# Substitutions in a minibinder against a NadR/Ttd14 AAA domain-containing protein

The target was a NadR/Ttd14 AAA domain-containing protein from Pseudomonadota.

Target sequence: MPKPQRICLIGAECSGKSTLAQALAAHFGGLWVPEQLRVFCEQQGRTPRADEQAAIMRVQFDQEEQAAAQAMQTGCAYVFCDSAPLLTAVYSDHYFADRSLFDCAHALHARYALTLVLAPDLPWQPDGLQRDGEAVRAAVHTRLQQALQTMHVPQIEVAGLGDARLQAAIEAVETLTC

Starting binder sequence: SRREELIRELENLIKEYEKLEKESTAEIMKALKELKEEPSPENRKKLMLAVMKFEGLARAIFSKIDDAIAELERL

Co-folded model of the target and the binder:
Amino acid sequence: MPKPQRICLIGAECSGKSTLAQALAAHFGGLWVPEQLRVFCEQQGRTPRADEQAAIMRVQFDQEEQAAAQAMQTGCAYVFCDSAPLLTAVYSDHYFADRSLFDCAHALHARYALTLVLAPDLPWQPDGLQRDGEAVRAAVHTRLQQALQTMHVPQIEVAGLGDARLQAAIEAVETLTC
Amino acid sequence: SRREELIRELENLIKEYEKLEKESTAEIMKALKELKEEPSPENRKKLMLAVMKFEGLARAIFSKIDDAIAELERL
Repeated sequence: MPKPQRICLIGAECSGKSTLAQALAAHFGGLWVPEQLRVFCEQQGRTPRADEQAAIMRVQFDQEEQAAAQAMQTGCAYVFCDSAPLLTAVYSDHYFADRSLFDCAHALHARYALTLVLAPDLPWQPDGLQRDGEAVRAAVHTRLQQALQTMHVPQIEVAGLGDARLQAAIEAVETLTC
Repeated sequence: SRREELIRELENLIKEYEKLEKESTAEIMKALKELKEEPSPENRKKLMLAVMKFEGLARAIFSKIDDAIAELERL
């Protein structure tokens, strides 16, 4: 029985990560893992401080590994991870000038069979407590691309709207079985 | 032959793990020593990151080992 593949969906705010991760899980009969930064913000009613970033990264890692174990037990082929430790590291650098999380985030990124890099080509809209604006979205996307360029990991950019975006993501995931 | 390639890949992955374990254990023990000497949020963070880094890299190596073993079983 093949082991489950972890697939990371990474991108800036309003890039459609959560919607796409859920749609991919439905299409392939897999599991998905919510972005733990968003869970933190919903539970705490605020954005995290600089000293909370490493713990958020830890919870993201733990939740992804727990989902992979569950997928193994139930025969699911895929776990679609909304976000990654790398995004937490990028935010910590952007908001707090704290680059100390990158080494760990880079190491953790080796777990993913594929990284889907979501283009910031969807309309920007305020989303809960994270109302950082379109300029911050562009800056975060640029930092993600720079980080990923040095990592030599399998990655595919996903762009487009609606069903076309989903279809592009499905085709990208299908490259893992060819 | 593909069997010979997979066996060499497994040997290299095992050597990679041995190096990782040695380096990670040293890093974790250093962070733990620092935390014992000064229990601070920064030293707790250092230990957490060192353990998490080891776990992530080890997971990636075992994933490749599992893939190689699965392919050998199909040959």

All structures and effects on binding were computed, not measured.

1. E34A and P39D, made in the starting binder as the first template, left predicted affinity about the same. Neither position, in helix 1 and a loop respectively, held a steady target contact before or after. Binder M48 gained a contact with target A55, but the template was kept.

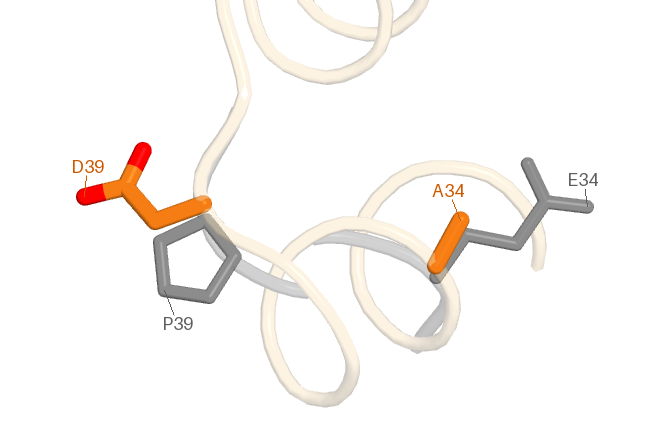
E34A and P39D, with old side chains gray and new ones orange; target residues, blue in other close-ups, are too distant to appear. These views use one predicted model apiece and draw its polar contacts as dashes; a bond that most other predictions lack is treated as absent in the text.

2. The mutant carrying M48E and E55Y, both in helix 2, was expected to be a weaker binder and was discarded. E48 traded methionine's packing against target A54 and R58 for a salt bridge to R58. Y55 gave up its position's bridge to R58, stayed against target F61 and hydrogen-bonded to target E65. Lost nonpolar packing may have mattered, but neither substitution was tested alone.

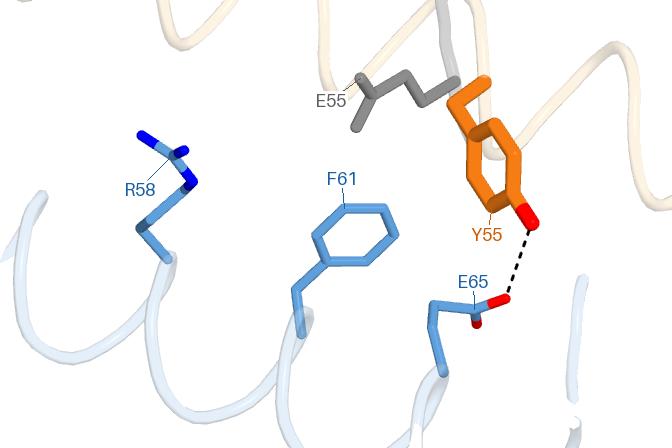
E55Y beside target R58, F61 and E65.

3. R59Y with A60D was predicted to be harmless, and the template stayed. Arginine had bridged to target E65 near the like-charged R6; tyrosine hydrogen-bonded to R6 and lay against target A110 and R111. Position 60 still touched A110. Losses elsewhere, including binder K53's salt bridge to target D103, may have offset any gain.

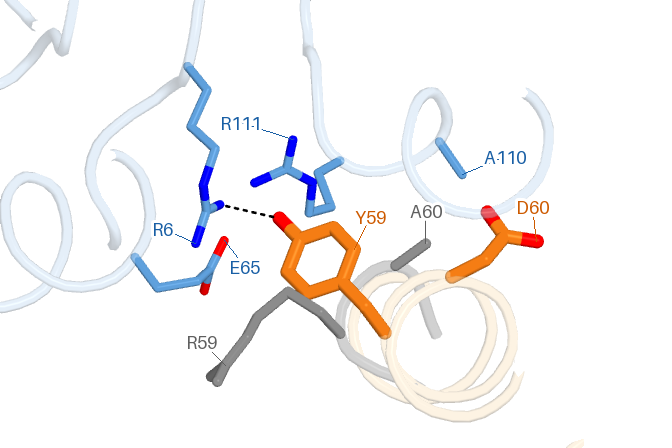
R59Y and A60D with target R6, E65, A110 and R111.

4. M52L and D67E made little difference to the modelled interaction and were not retained. Leucine reached the same largely hydrophobic patch as methionine: target M57, R58, F61, C104 and L108. E67 touched target K3 without aspartate's salt bridge, and binder S63 lost its hydrogen bond to K3.

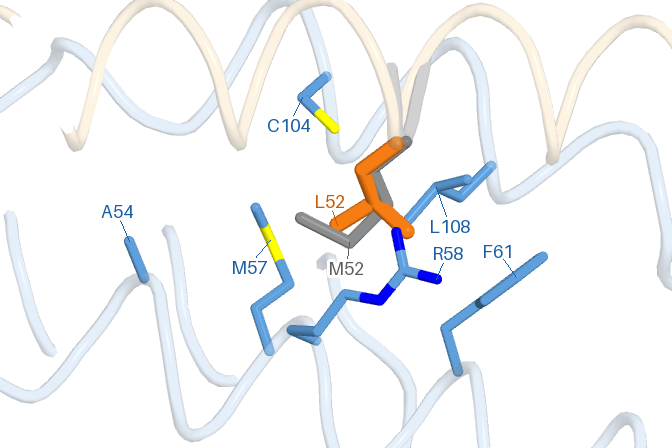
M52L among target M57, R58, F61, C104 and L108.

5. With G56I and S63Q, predicted affinity was far lower, and the mutant was rejected. G56, midway along helix 2, had only grazed target F61, A107, L108 and R111. Isoleucine pressed against F61 and L108, while binder M48 and M52 lost some packing, suggesting that its bulk pushed the helix away. Q63 also lost serine's hydrogen bond to target K3, so the cause was not isolated.

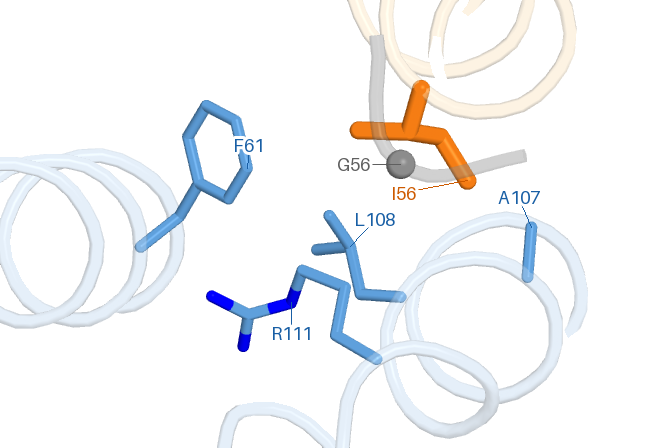
G56I facing target F61, A107, L108 and R111.

6. K45R and R59A together were predicted to be neutral, leaving the template unchanged. Early in helix 2, R45 reproduced lysine's contact with target A54, salt bridge to D98 and hydrogen bond to S100. A59 lost the bridge to target E65 but also removed a positive charge near target R6, effects that may have cancelled.

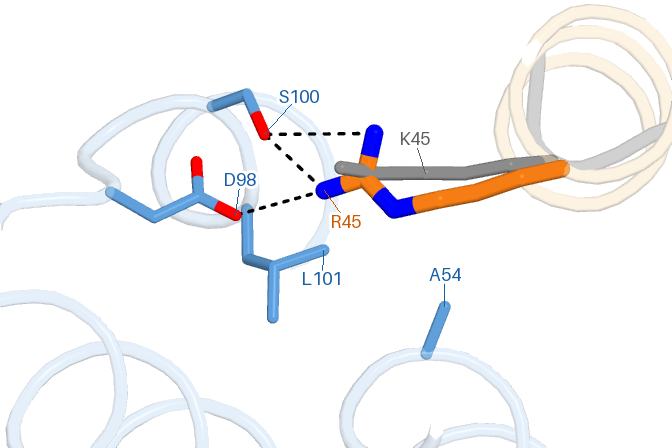
K45R near target A54, D98, S100 and L101.

7. K53Q left predicted affinity essentially unchanged and was not adopted. Glutamine kept the contact with target A107 but lost those with C104 and D103. Lysine's salt bridge to D103 therefore seemed dispensable.

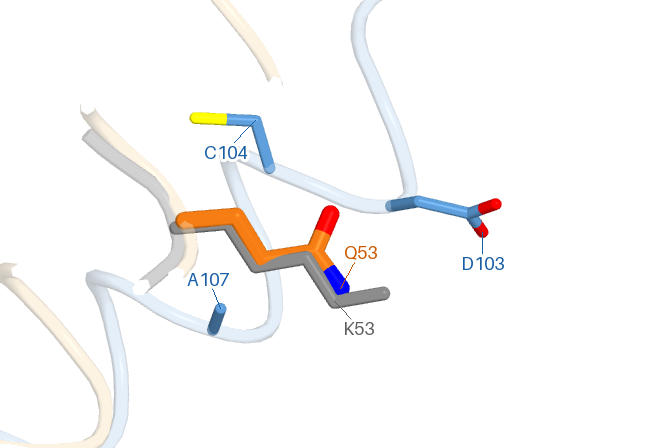
K53Q alongside target D103, C104 and A107.

8. A60P was predicted to be harmless, though it was not kept. Alanine had rested against target A110, whereas proline merely brushed R111. Proline usually strains a helix, and the contacts did not explain its tolerance here.

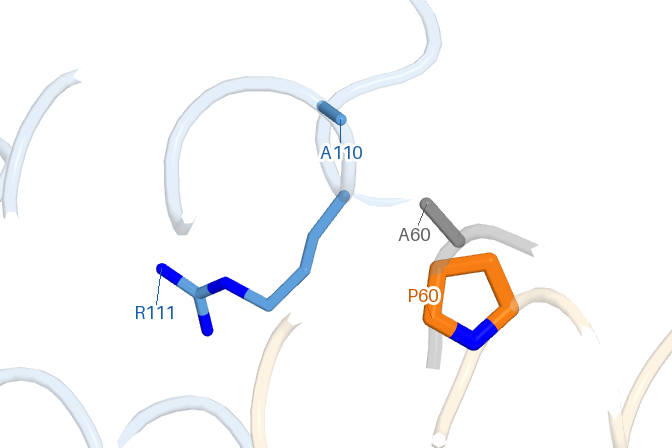
A60P next to target A110 and R111.

9. After D67E, the modelled interaction was about as strong as before, so the template stood. Late in helix 2, the longer side chain lost aspartate's salt bridge to target K3, and binder S63 lost its hydrogen bond there. As in mutant 4, these bonds appeared to contribute little.

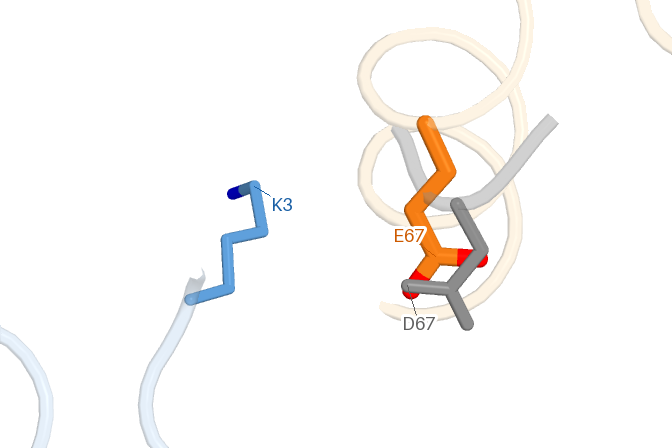
D67E and target K3.

10. The G56R mutant was expected to be a far weaker binder and was dropped. It could not be placed reliably on the target, so its contacts were unknown. Glycine had lain close to target F61, A107, L108 and R111; together with mutant 5, this suggested too little room for a large side chain.

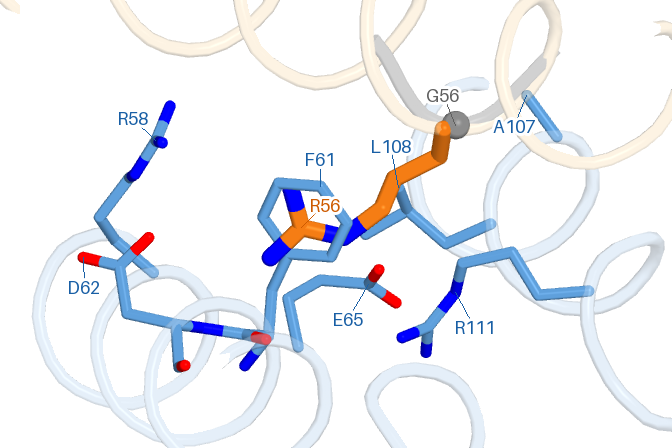
G56R, overlaid on the template's pose, with target residues including F61, A107, L108 and R111.

11. K45Q plus L49T had no clear effect on predicted affinity, and neither was carried forward. Q45 exchanged lysine's bonds to target D98 and S100 for contact with D51 and a hydrogen bond to the A54 backbone. The smaller T49 retained target C104 but lost L101. New contacts elsewhere, such as binder P41 against target D51, may have compensated.

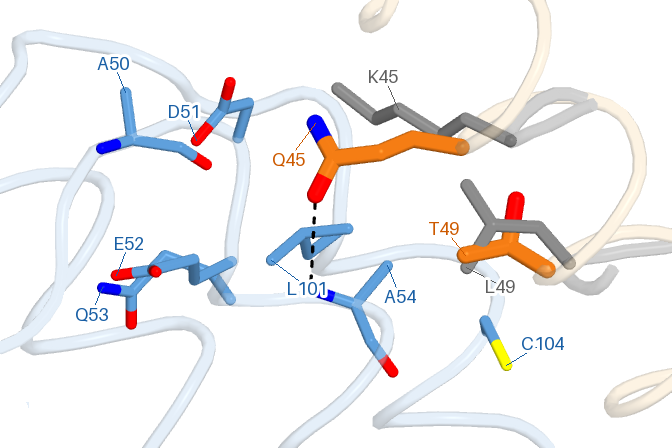
K45Q and L49T with target residues including D51, A54, L101 and C104.

12. K45R and E55Q gave higher predicted affinity, and this mutant became the template. R45 preserved lysine's contacts with target A54, D98 and S100. Q55 remained against target F61 and replaced the salt bridge to R58 with a hydrogen bond. A neutral amide may be cheaper to bury beside an aromatic ring than a carboxylate. However, K45R had otherwise appeared only with R59A, so neither substitution could be credited alone.

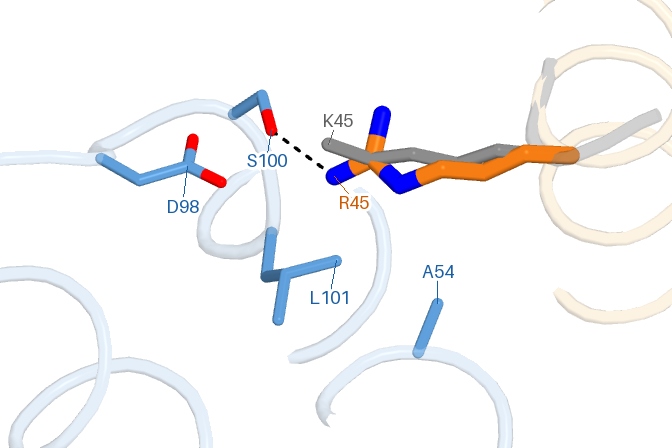
K45R with target A54, D98, S100 and L101.

13. R59F was predicted to be neutral against the new template and was not retained. Phenylalanine lay against target R6, A110 and R111, removing both the charge repulsion with R6 and the salt bridge to E65. Binder K53 and Q55 also lost polar bonds. As with tyrosine and alanine here, gains and losses seemed to balance.

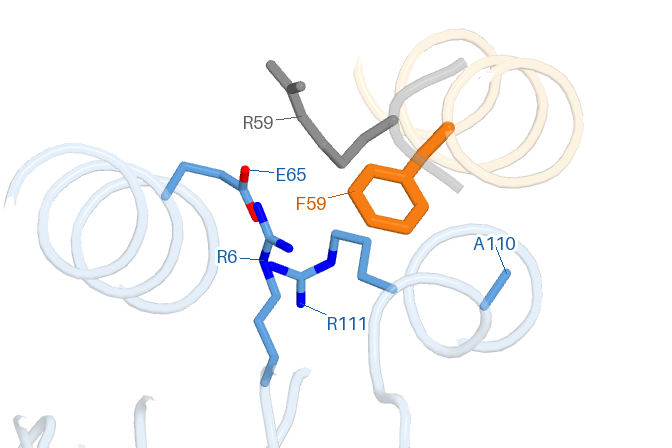
R59F among target R6, E65, A110 and R111.

14. With S63D, the modelled interaction got stronger, and the substitution joined the template. Serine had hydrogen-bonded to target K3; aspartate stayed against K3 and formed a salt bridge to target R6. A negative charge probably suited this basic stretch near the target's N-terminus.

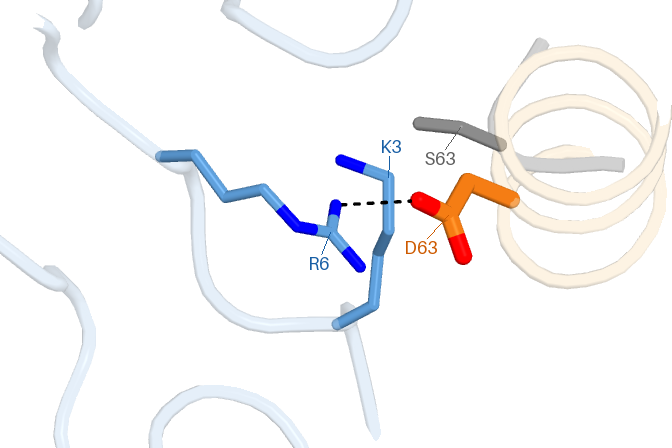
S63D beside target K3 and R6.

15. M52L combined with D63E was predicted to be harmful, so the template was kept. Leucine held most of methionine's contacts but lost target M57, while E63 retained the bridge to target R6 but no longer touched K3. The tolerance of M52L in mutant 4 cast suspicion on the longer acid, but leucine had reached M57 there, so either substitution could have contributed.

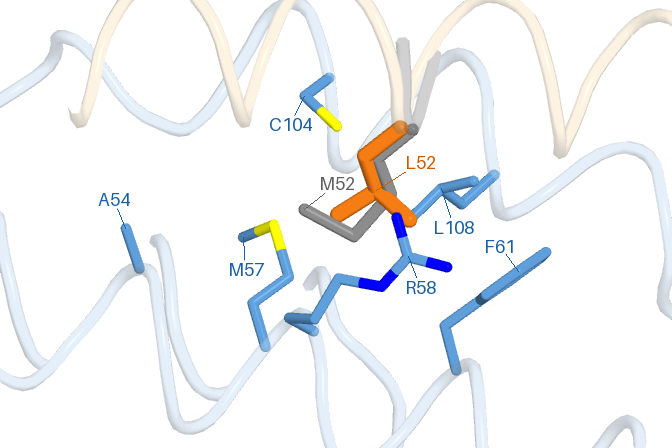
M52L surrounded by target M57, R58, F61, C104 and L108.

16. Predicted affinity hardly moved with E23K, which was not adopted. Neither side chain at this helix 1 position made steady contact with the target, which probably explained why reversing the charge was tolerated.

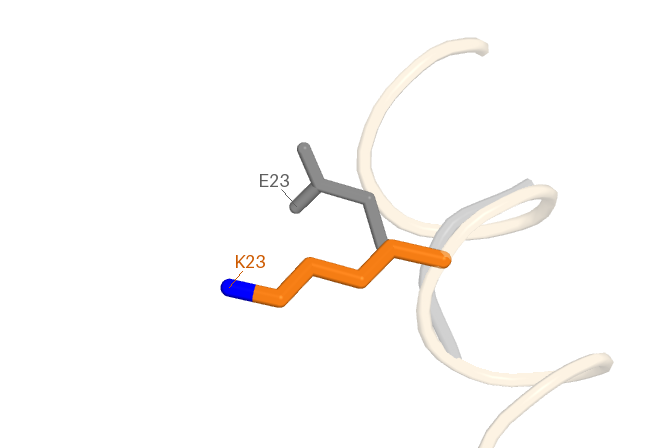
E23K, with no target residue near enough to be drawn.

17. N12D and M48L were predicted to be harmless but were not carried forward. Position 12, in helix 1, stayed out of the interface. Leucine, nonpolar like methionine, maintained the packing against target A54 and R58, although binder R45 lost its contact with A54.

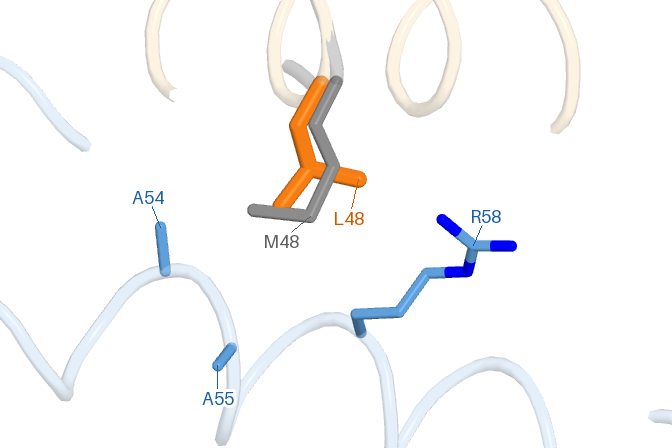
M48L near target A54, A55 and R58.

18. The D66E mutant was expected to bind about as well as the template, which remained in place. Aspartate had made no steady contact, whereas the longer glutamate reached from helix 2 to form a salt bridge with target K3. Once again, a bridge to K3 appeared to add little.

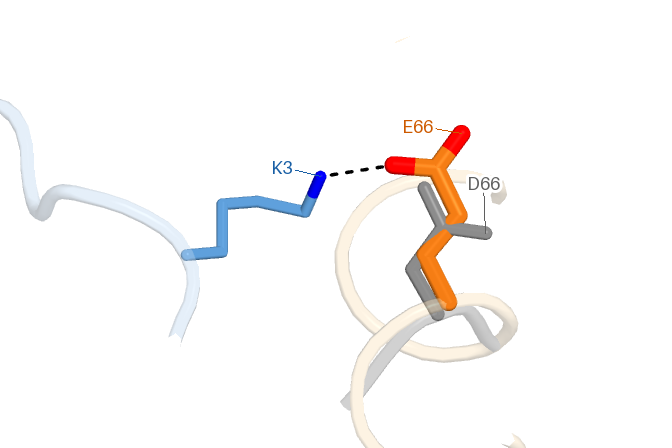
D66E and target K3.

The best design was mutant 14, which carried K45R, E55Q and S63D and was expected to be a far stronger binder than the starting design.

Final binder sequence: SRREELIRELENLIKEYEKLEKESTAEIMKALKELKEEPSPENRRKLMLAVMKFQGLARAIFDKIDDAIAELERL

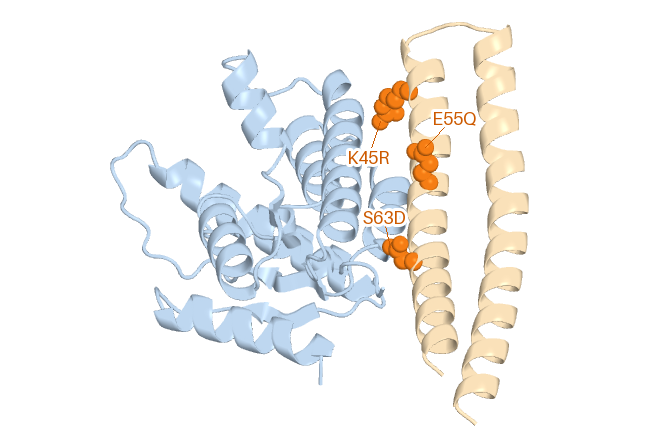
The final complex, with the target pale blue, the binder pale orange and side chains that differ from the start as orange spheres.

The predictions favored an interface carried by binder helix 2, with nonpolar side chains at its centre. M48 and L49 covered target A54, R58, L101 and C104, while M52 lay on the patch around target M57, F61 and L108. Leucine was tolerated at 48 and threonine at 49, but methionine was the safer choice at 52. Glycine was favored at 56, where the helix ran close to the target.

Around this centre, the predictions favored arginine at binder position 45 facing target D98, paired with glutamine at 55 beside target R58 and F61, and aspartate at 63 facing target K3 and R6. Binder positions 53, 59, 60, 66 and 67 were permissive, so a salt bridge alone was a poor guide to predicted affinity. The main thing to avoid was bulk at position 56, followed by the pairings of M48E with E55Y and M52L with D63E.